Q: The target is the PTS sugar transporter subunit IIA from an unclassified Paenibacillus.

Target sequence: MDSELVFLRQNFTTKEEVISFLGQKIYAEGLIRSTEGFIGLVLEREQAAPTAYGNLVAIPHPIIPQSNQTVWAVCTLQQPIDWGDKPVQFICLLSIERNGKEPPAKMYKHLMELVDNSDIIQQILKCETYEEFSRIIVKYKLY

Starting minibinder sequence: EEEEEKEERKEILEELIREVIQIAQLIQKDFKKILEELEKELGKNKEEKRKLAKIRLELDFDIDDIIDKILDEIEKELEKQ

Modelled complex:
């Protein structure tokens, strides 16, 4: 988990703000070639079916993999926001490696724990530091 | 000539990529509609709604995996040129 891609207790109010912010941070880490291209592909995927899966969790991702490395860019919010059809407060934006060695289905096993367990989400939402967040990720094997 | 044939084949393969993406979008949209209708039937049944959310998440990822494999095969064809 990259500490430069974890942003806790933010004040964003729209889905587009969150996706734009996280996409810019992924670009700043050298993981994608174009911020606008990546964000566009993520928003295009959102138009097909919003990526809110319940339990305050959103998992936005591009419709075509565009990254040189699979990573999570994480944002928690002080208040829930609308994600099209459900409120979300924990956003995990996936930067998925094109032609990566791991199939996306394996990576998603860990994300299923977040959708399934509201206690884990409530612990995450209380985190104010990367160290607190990282301990929860390790404790529940969510990497 | 050979260069023109390679460029024409590249355009065909790129169009196939766009068509695959469009089909994936339609499948995702239609499946979401089905799950929304099922959620209406469940009312306030929190356990069943959570089960549907997990099914949707799992299917979305399975669709993404299939799309990635299809695109990988198309890219292999592009590399042969």
């Amino acid at each position: 988990m990259d500490s430069e891609l974890v942003f806790l207790r933010q004040n964003f109010t729209t889905k587009e703000e969150v996706i734009s912010f996280l996409g810019q941070k992924i670009y700043a880490e050298g993981l994608i070639r174009s911020t606008e291209g990546f964000i566009g592909l993520v928003l295009e995927r959102e138009q097909a079916a919003p990526t809110a899966y319940g339990n305050l969790v959103a998992i936005p991702h591009p419709i075509i993999p565009q990254s040189n490395q699979t990573v999570w860019a994480v944002c928690t919010l002080q208040q829930p926001i609308d994600w099209g059809d459900k409120p979300v407060q924990f956003i995990c934006l996936l930067s998925i490696e094109r032609n990566g060695k791991e199939p996306p289905a394996k990576m998603y096993k860990h994300l299923m724990e977040l959708v399934d367990n509201s206690d884990i989400i409530q612990q995450i939402l209380k985190c104010e530091t990367y160290e607190e967040f990282s301990r929860i990720i390790v404790k529940y094997k969510l990497y | 000539e050979e260069e023109e044939e390679k460029e024409e084949r590249k355009e065909i393969l790129e169009e196939l990529i766009r068509e695959v993406i469009q089909i994936a979008q339609l499948i995702q949209k239609d499946f979401k509609k089905i799950l929304e209708e099922l959620e209406k039937e469940l009312g306030k049944n929190k356990e069943e709604k959570r089960k549907l959310a997990k099914i949707r998440l799992e299917l979305d990822f399975d669709i993404d995996d299939i799309i990635d494999k299809i695109l990988d095969e198309i890219e292999k064809e592009l590399e042969k040129q």

A: Every structure and effect described here comes from computational prediction, not measurement.

Q: With the starting design as the reference, what do the binder changes Gln28Asp and Lys32Val do?

A: Together they are predicted to weaken binding. In the reference, Gln28 lies against the target's Arg45, while Lys32 rests on target Ala49 and Pro50 and forms a salt bridge with Asp85. Valine cannot supply that charge, but the variant has no reliable modelled placement, so the cause is uncertain. The reference stays.

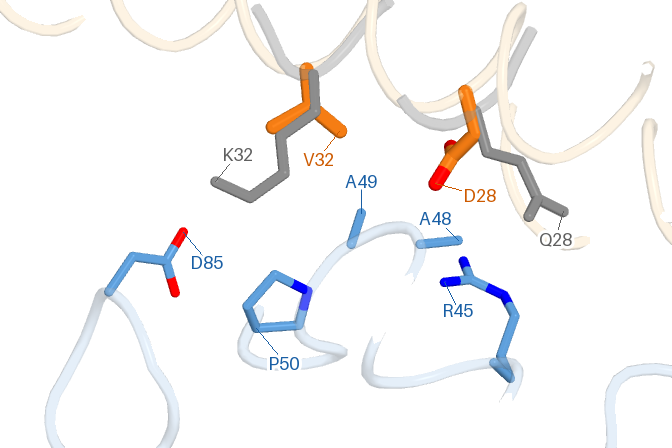
Gln28Asp and Lys32Val near target Arg45, Ala49, Pro50 and Asp85, with old side chains gray, new ones orange and target residues blue. Throughout, dashed lines are the polar contacts of just the one model drawn; a bond that most other predictions lack is treated as absent in the text.

Q: What about Arg56Asn with Leu57Asp, in the binder's second helix?

A: This pair is predicted to be deleterious and is dropped. Arg56 hydrogen-bonds to the target backbone at Pro50 and Ala52, and Leu57 sits among target Tyr53, Ile59, Leu111 and Met112. No dependable pose emerges for the variant. Asparagine may be too short for those bonds, and a charged aspartate probably suits the hydrophobic patch poorly.

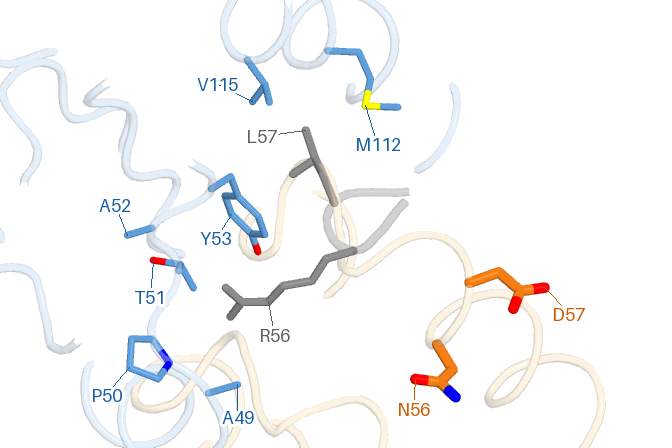
Arg56Asn and Leu57Asp, laid onto the reference pose, near target Pro50, Ala52, Tyr53 and Met112.

Q: How does Asp64Leu fare?

A: It is predicted to strengthen binding greatly, and the variant becomes the reference. Asp64 hydrogen-bonds to the target's His61, whereas leucine packs against both that histidine and Pro104. Nearby, binder Phe61 gains contact with target Pro104 and Met107, and binder Glu58 gains a hydrogen bond to Tyr108. The likely lesson is that covering this largely nonpolar surface is worth more than a hydrogen bond from a charged group that must shed water.

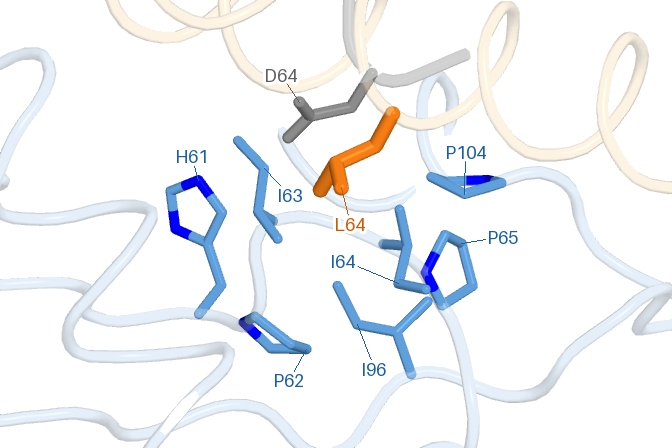
Asp64Leu beside target His61, Ile96 and Pro104.

Q: And Lys54Tyr together with Leu64Lys?

A: Binding is predicted to weaken sharply, so neither is kept. Lys54 lies on the target's Met112 and pairs with Asp116, a salt bridge tyrosine cannot make. Lysine at binder position 64 would bring a charge back to where leucine covers target His61 and Pro104. Either could be costly, though the model cannot place this variant with confidence.

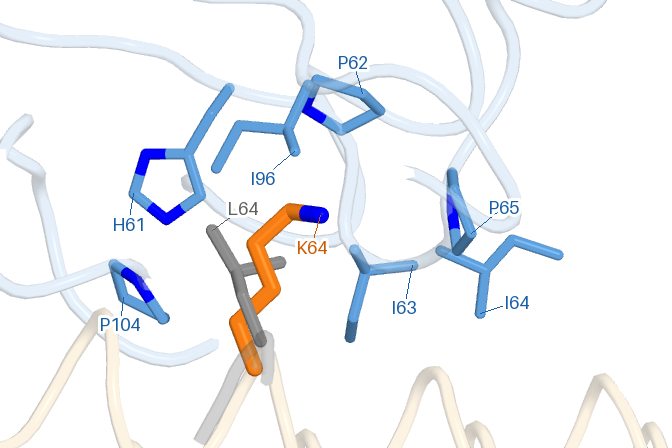
Leu64Lys near target His61, Ile96 and Pro104.

Q: What happens with Gln28Phe and Phe61Met?

A: The combination is predicted to be beneficial and becomes the reference. In the first helix, Phe28 keeps glutamine's contact with target Arg45 and adds Ile63, plausibly helped by its broad nonpolar ring. Binder Met61 retains target Leu94, Pro104 and Tyr108 and picks up His61, but gives up Ile59, Met107 and Leu111. The two contributions cannot be separated.

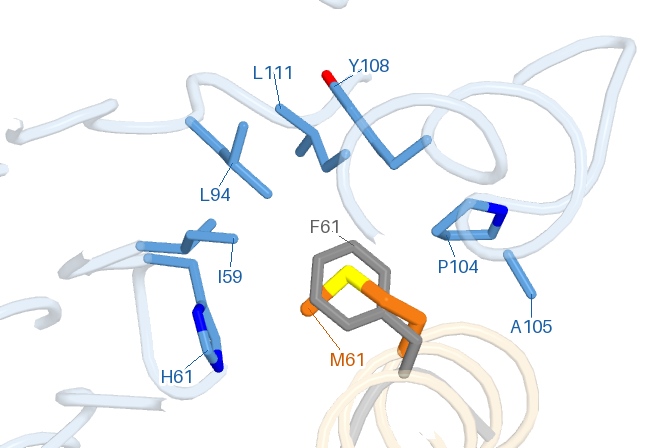
Phe61Met among target His61, Leu94, Pro104, Tyr108 and Leu111.

Q: What does Gln25Arg do?

A: It is predicted to be neutral, and the reference stands. Gln25 hydrogen-bonds to the backbone of the target's Glu44, while arginine forms a salt bridge with that residue. Both touch target Ala48 and Ile63, so one polar interaction seems to replace another of similar worth.

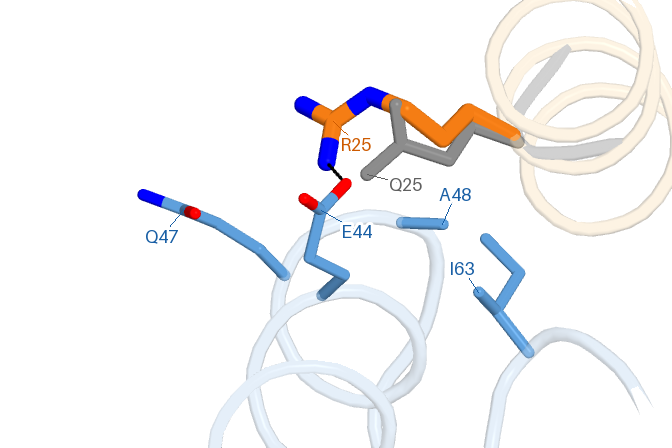
Gln25Arg beside target Glu44, Ala48 and Ile63.

Q: How about Arg56Lys, Glu58Met, Asp68Glu and Glu75Arg together?

A: Predicted binding hardly moves, and the set is left behind. Lys56 preserves arginine's bonds to the target backbone, and Met58 settles against target Tyr108. Glu68 bonds to the backbone of target Asn99 and Gly100 but lacks aspartate's salt bridge to Arg98. Arg75 turns another bridge to Arg98 into a meeting of like charges. Gains may offset losses, or these bridges may count for little.

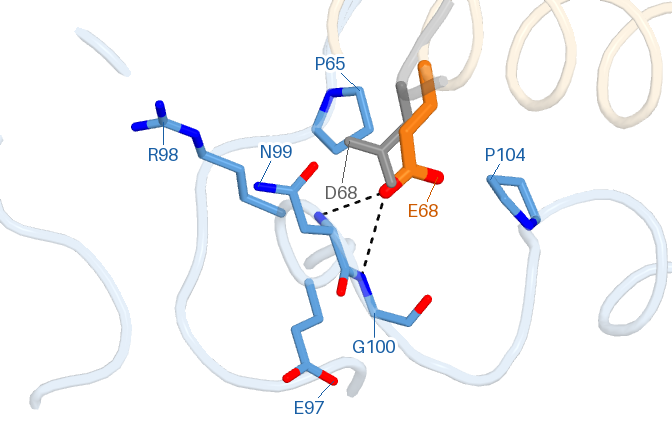
Asp68Glu near target Pro65, Arg98, Asn99 and Gly100.

Q: What comes of Ile17Thr with Lys40Arg?

A: No real effect on binding is predicted, so the reference holds. Isoleucine and threonine at binder position 17 both just graze the target's Ile64, and neither side chain at 40 makes lasting contact. Both positions appear peripheral.

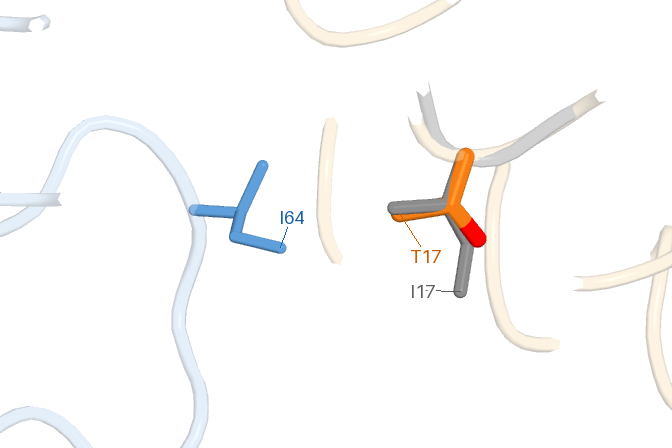
Ile17Thr near target Ile64.

Q: What about Glu1Met, Gln25Arg, Lys32Asp and Met61Phe?

A: These are predicted to strengthen binding, and all four enter the reference. The restored Phe61 trades target His61 for Met107 and Leu111, while keeping Leu94, Pro104 and Tyr108. Arg25 pairs with target Glu44. Asp32 still touches target Ala49 but loses lysine's contacts with Pro50 and Asp85, and position 1 stays clear of the target. Elsewhere, binder Glu39 gains a salt bridge to Lys86. Fuller hydrophobic packing is a plausible contributor, but only Gln25Arg appears alone in another variant, where it is predicted to be neutral.

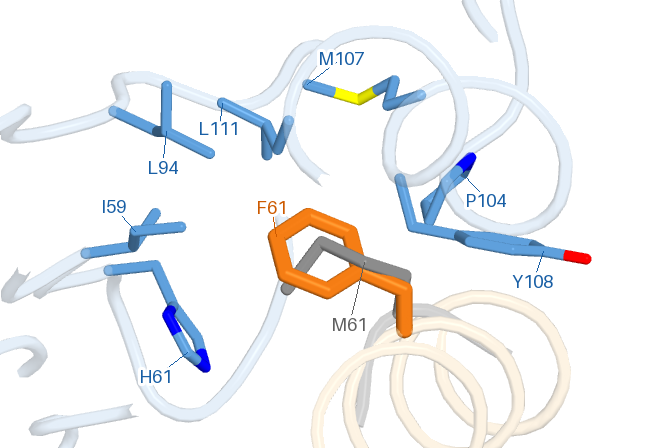
Met61Phe among target Leu94, Pro104, Met107, Tyr108 and Leu111.

Q: Does Lys51Glu matter?

A: The prediction is neutral, and Lys51 stays. The lysine has no persistent target contact. Glutamate brings a negative charge near the target's Asp116, apparently too loosely to carry a cost.

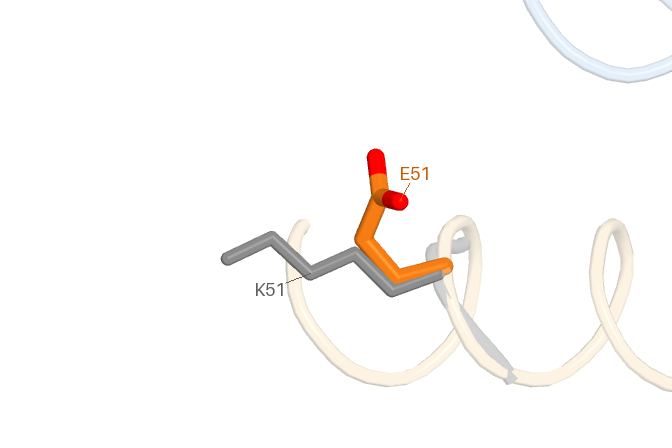
Lys51Glu, with no target residue close enough to be drawn.

Q: And Phe31Val?

A: Binding is predicted to stay about the same, and the change is not adopted. Neither the ring nor the smaller valine engages the target from this spot in the first helix, which probably explains the tolerance.

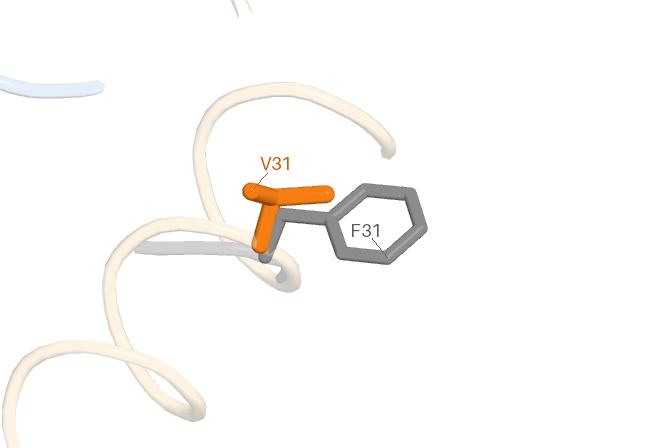
Phe31Val, with no target residue in drawing range.

Q: What is the effect of Leu42Tyr?

A: It is predicted to be neutral, leaving the reference in place. Neither side chain holds a contact with the target. The salt bridge from binder Glu39 to target Lys86 disappears, which suggests that it contributes little.

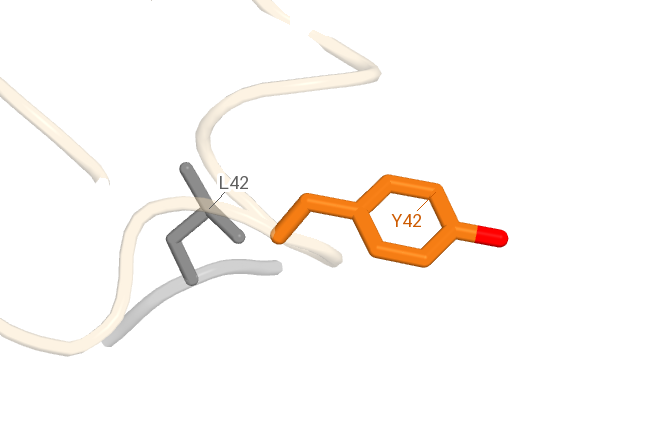
Leu42Tyr, with no target residue near enough to show.

Q: How do Asp30Arg and Glu58Gln fare?

A: They leave predicted binding essentially unchanged and are not carried forward. Binder position 30 makes no steady contact with either charge. Gln58 still leans on the target's Tyr108 but lacks glutamate's hydrogen bond to it, so that bond looks dispensable.

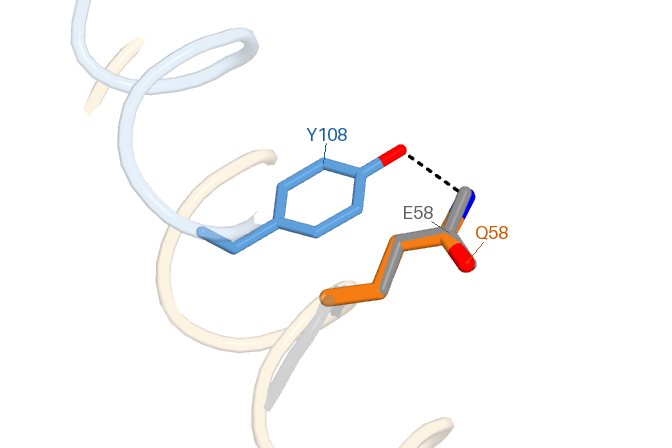
Glu58Gln beside target Tyr108.

Q: What about Ile21Thr, Leu57Phe, Asp60Gln and Ile67Met?

A: A large weakening of binding is predicted, and the reference is retained. Ile21 packs against target Ile63 and Ile64, which threonine only brushes. Phe57 gains target Ile59 and Val115 but loses Tyr108. Gln60 hydrogen-bonds to target Arg45, Tyr53 and His61, at the price of aspartate's salt bridge to Arg45. Met67 touches target Ile64 just as isoleucine does. Thinner packing at 21, extra bulk at 57 or the missing charge at 60 could each outweigh the added contacts.

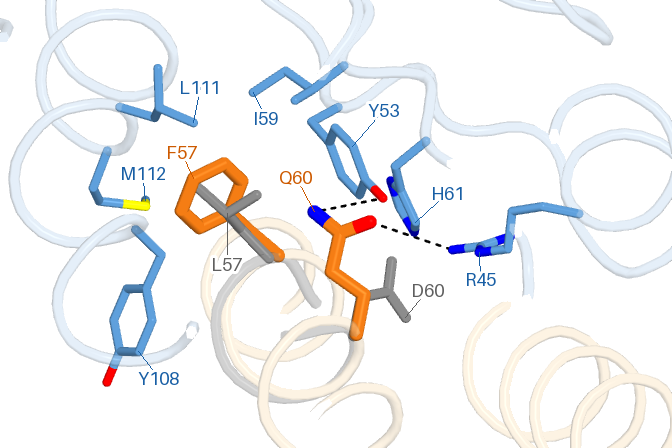
Leu57Phe and Asp60Gln near target Arg45, Tyr53, His61, Tyr108 and Met112.

Q: What follows from Ala24Met, Asp62Asn, Leu71Val and Asp72Glu?

A: The set is predicted to be deleterious and is discarded. Met24, despite its size, makes less contact with target Ile63 than alanine does, and Val71 scarcely reaches target Ile64 and Arg98, where leucine rests. Glu72 loses aspartate's hydrogen bond to target Asn99, while position 62 remains marginal. Binder Asp68 also loses its salt bridge to Arg98. Several small losses along these target loops may add up.

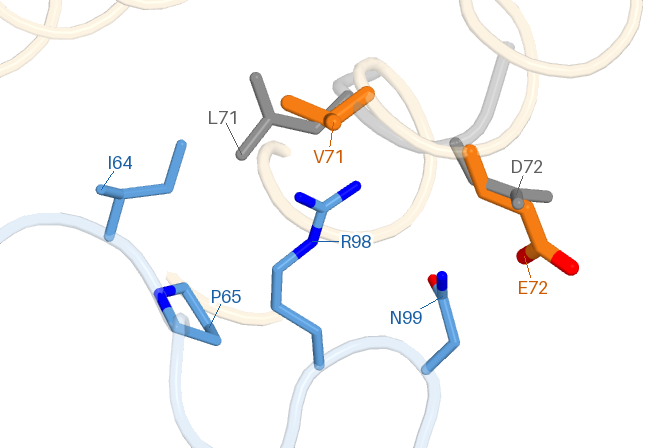
Leu71Val and Asp72Glu near target Ile64, Pro65, Arg98 and Asn99.

Q: And Ala24Ile, Leu57His, Asp68Ser and Leu71Val?

A: They are predicted to weaken binding severely, so none is kept. With no trustworthy pose, only the old contacts offer clues. Histidine brings polarity to where Leu57 meets target Tyr53, Tyr108, Leu111 and Met112. Serine cannot reproduce the salt bridge from Asp68 to target Arg98. Ile24 might crowd target Ile63, and Val71 shortens the side chain facing target Ile64.

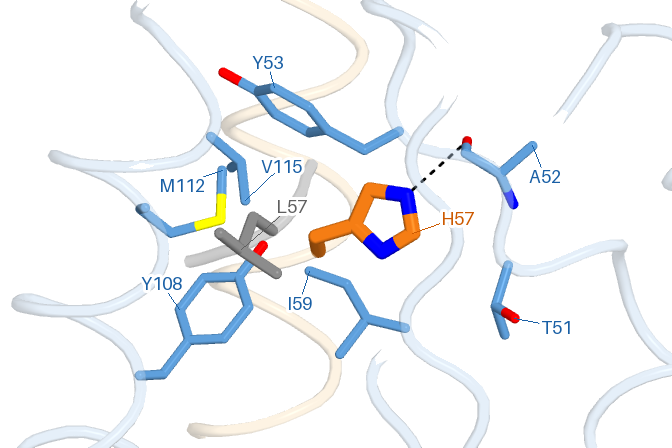
Leu57His near target Tyr53, Ile59, Tyr108 and Met112.

Q: What do Lys29Tyr, Asp32Met, Lys54Tyr and Leu64Met do?

A: This variant is predicted to be strongly deleterious, and the reference stays. Binder positions 29 and 32 keep their modest contacts with target Ala48 and Ala49. Tyr54 lies on target Tyr108 and Met112 but forfeits the salt bridge to Asp116. Met64 keeps target His61 and exchanges Pro104 for Ile96. Both variants containing Lys54Tyr fare badly, but both also replace Leu64, so the blame could lie with either position.

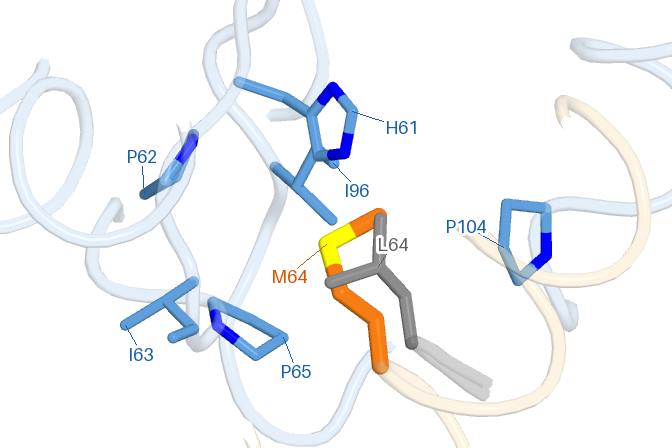
Leu64Met near target His61, Ile96 and Pro104.

Q: How about Ile21Asn with Leu57Ser?

A: Predicted binding weakens substantially, and the pair is set aside. Asn21 hydrogen-bonds to target Glu44 but abandons Ile63 and Ile64. Ser57 still touches target Tyr53 and Met112 but no longer reaches Tyr108 or Leu111. One new hydrogen bond seems poor compensation for lost packing on two hydrophobic patches.

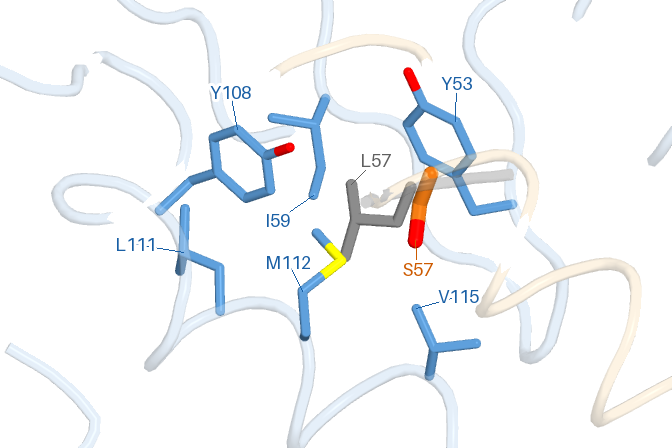
Leu57Ser near target Tyr53, Tyr108, Leu111 and Met112.

Q: Which design comes out best overall?

A: It is the current reference, which differs from the start by Glu1Met, Gln25Arg, Gln28Phe, Lys32Asp and Asp64Leu. Its interface is modelled with confidence, and it is predicted to bind far more strongly than the starting design.

Final sequence: MEEEEKEERKEILEELIREVIQIARLIFKDFDKILEELEKELGKNKEEKRKLAKIRLELDFDILDIIDKILDEIEKELEKQ

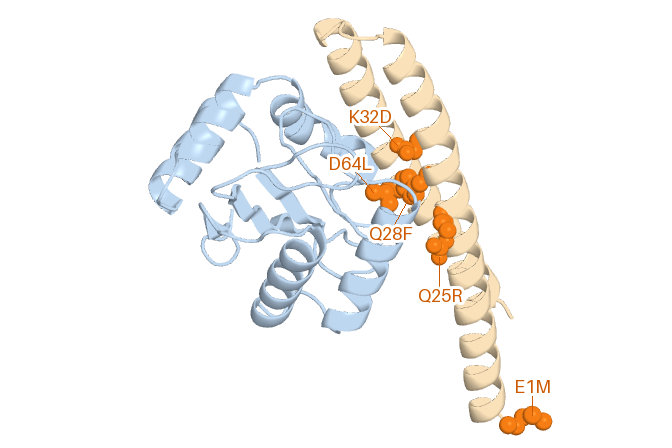
The whole final complex, with the target pale blue, the binder pale orange and side chains that differ from the start as orange spheres.

Q: What does this target want from a binder?

A: The predictions favor a hydrophobic stripe along the binder's second helix. Leu64, on target His61 and Pro104, has the clearest support, because its benefit appears with no other change. Leu57 covers target Tyr53, Tyr108, Leu111 and Met112, and every variant replacing it fares worse, though always with other changes present. Phe61 sits against target Leu94, Pro104, Met107, Tyr108 and Leu111, and methionine there also appears in an improved variant.

A second nonpolar patch, target Ile63 and Ile64, is met by binder Ile21, Ala24, Phe28 and Leu71. Here the predictions favor keeping a small side chain at 24 and larger hydrophobic ones at the other three, on evidence from combined changes.

Around these patches, the best design pairs binder Lys54 with target Asp116, Asp60 with Arg45, Arg25 with Glu44, and Asp68 and Glu75 with Arg98. Variants lacking Lys54 or Asp60 do badly, whereas the other bridges look more negotiable. Binder positions 17, 30, 31, 40, 42, 51 and 58 tolerate the changes tried, without gain.

What the predictions argue against is a charge at binder position 64, a polar side chain at 21 or 57, and more generally giving up close hydrophobic packing for an extra hydrogen bond.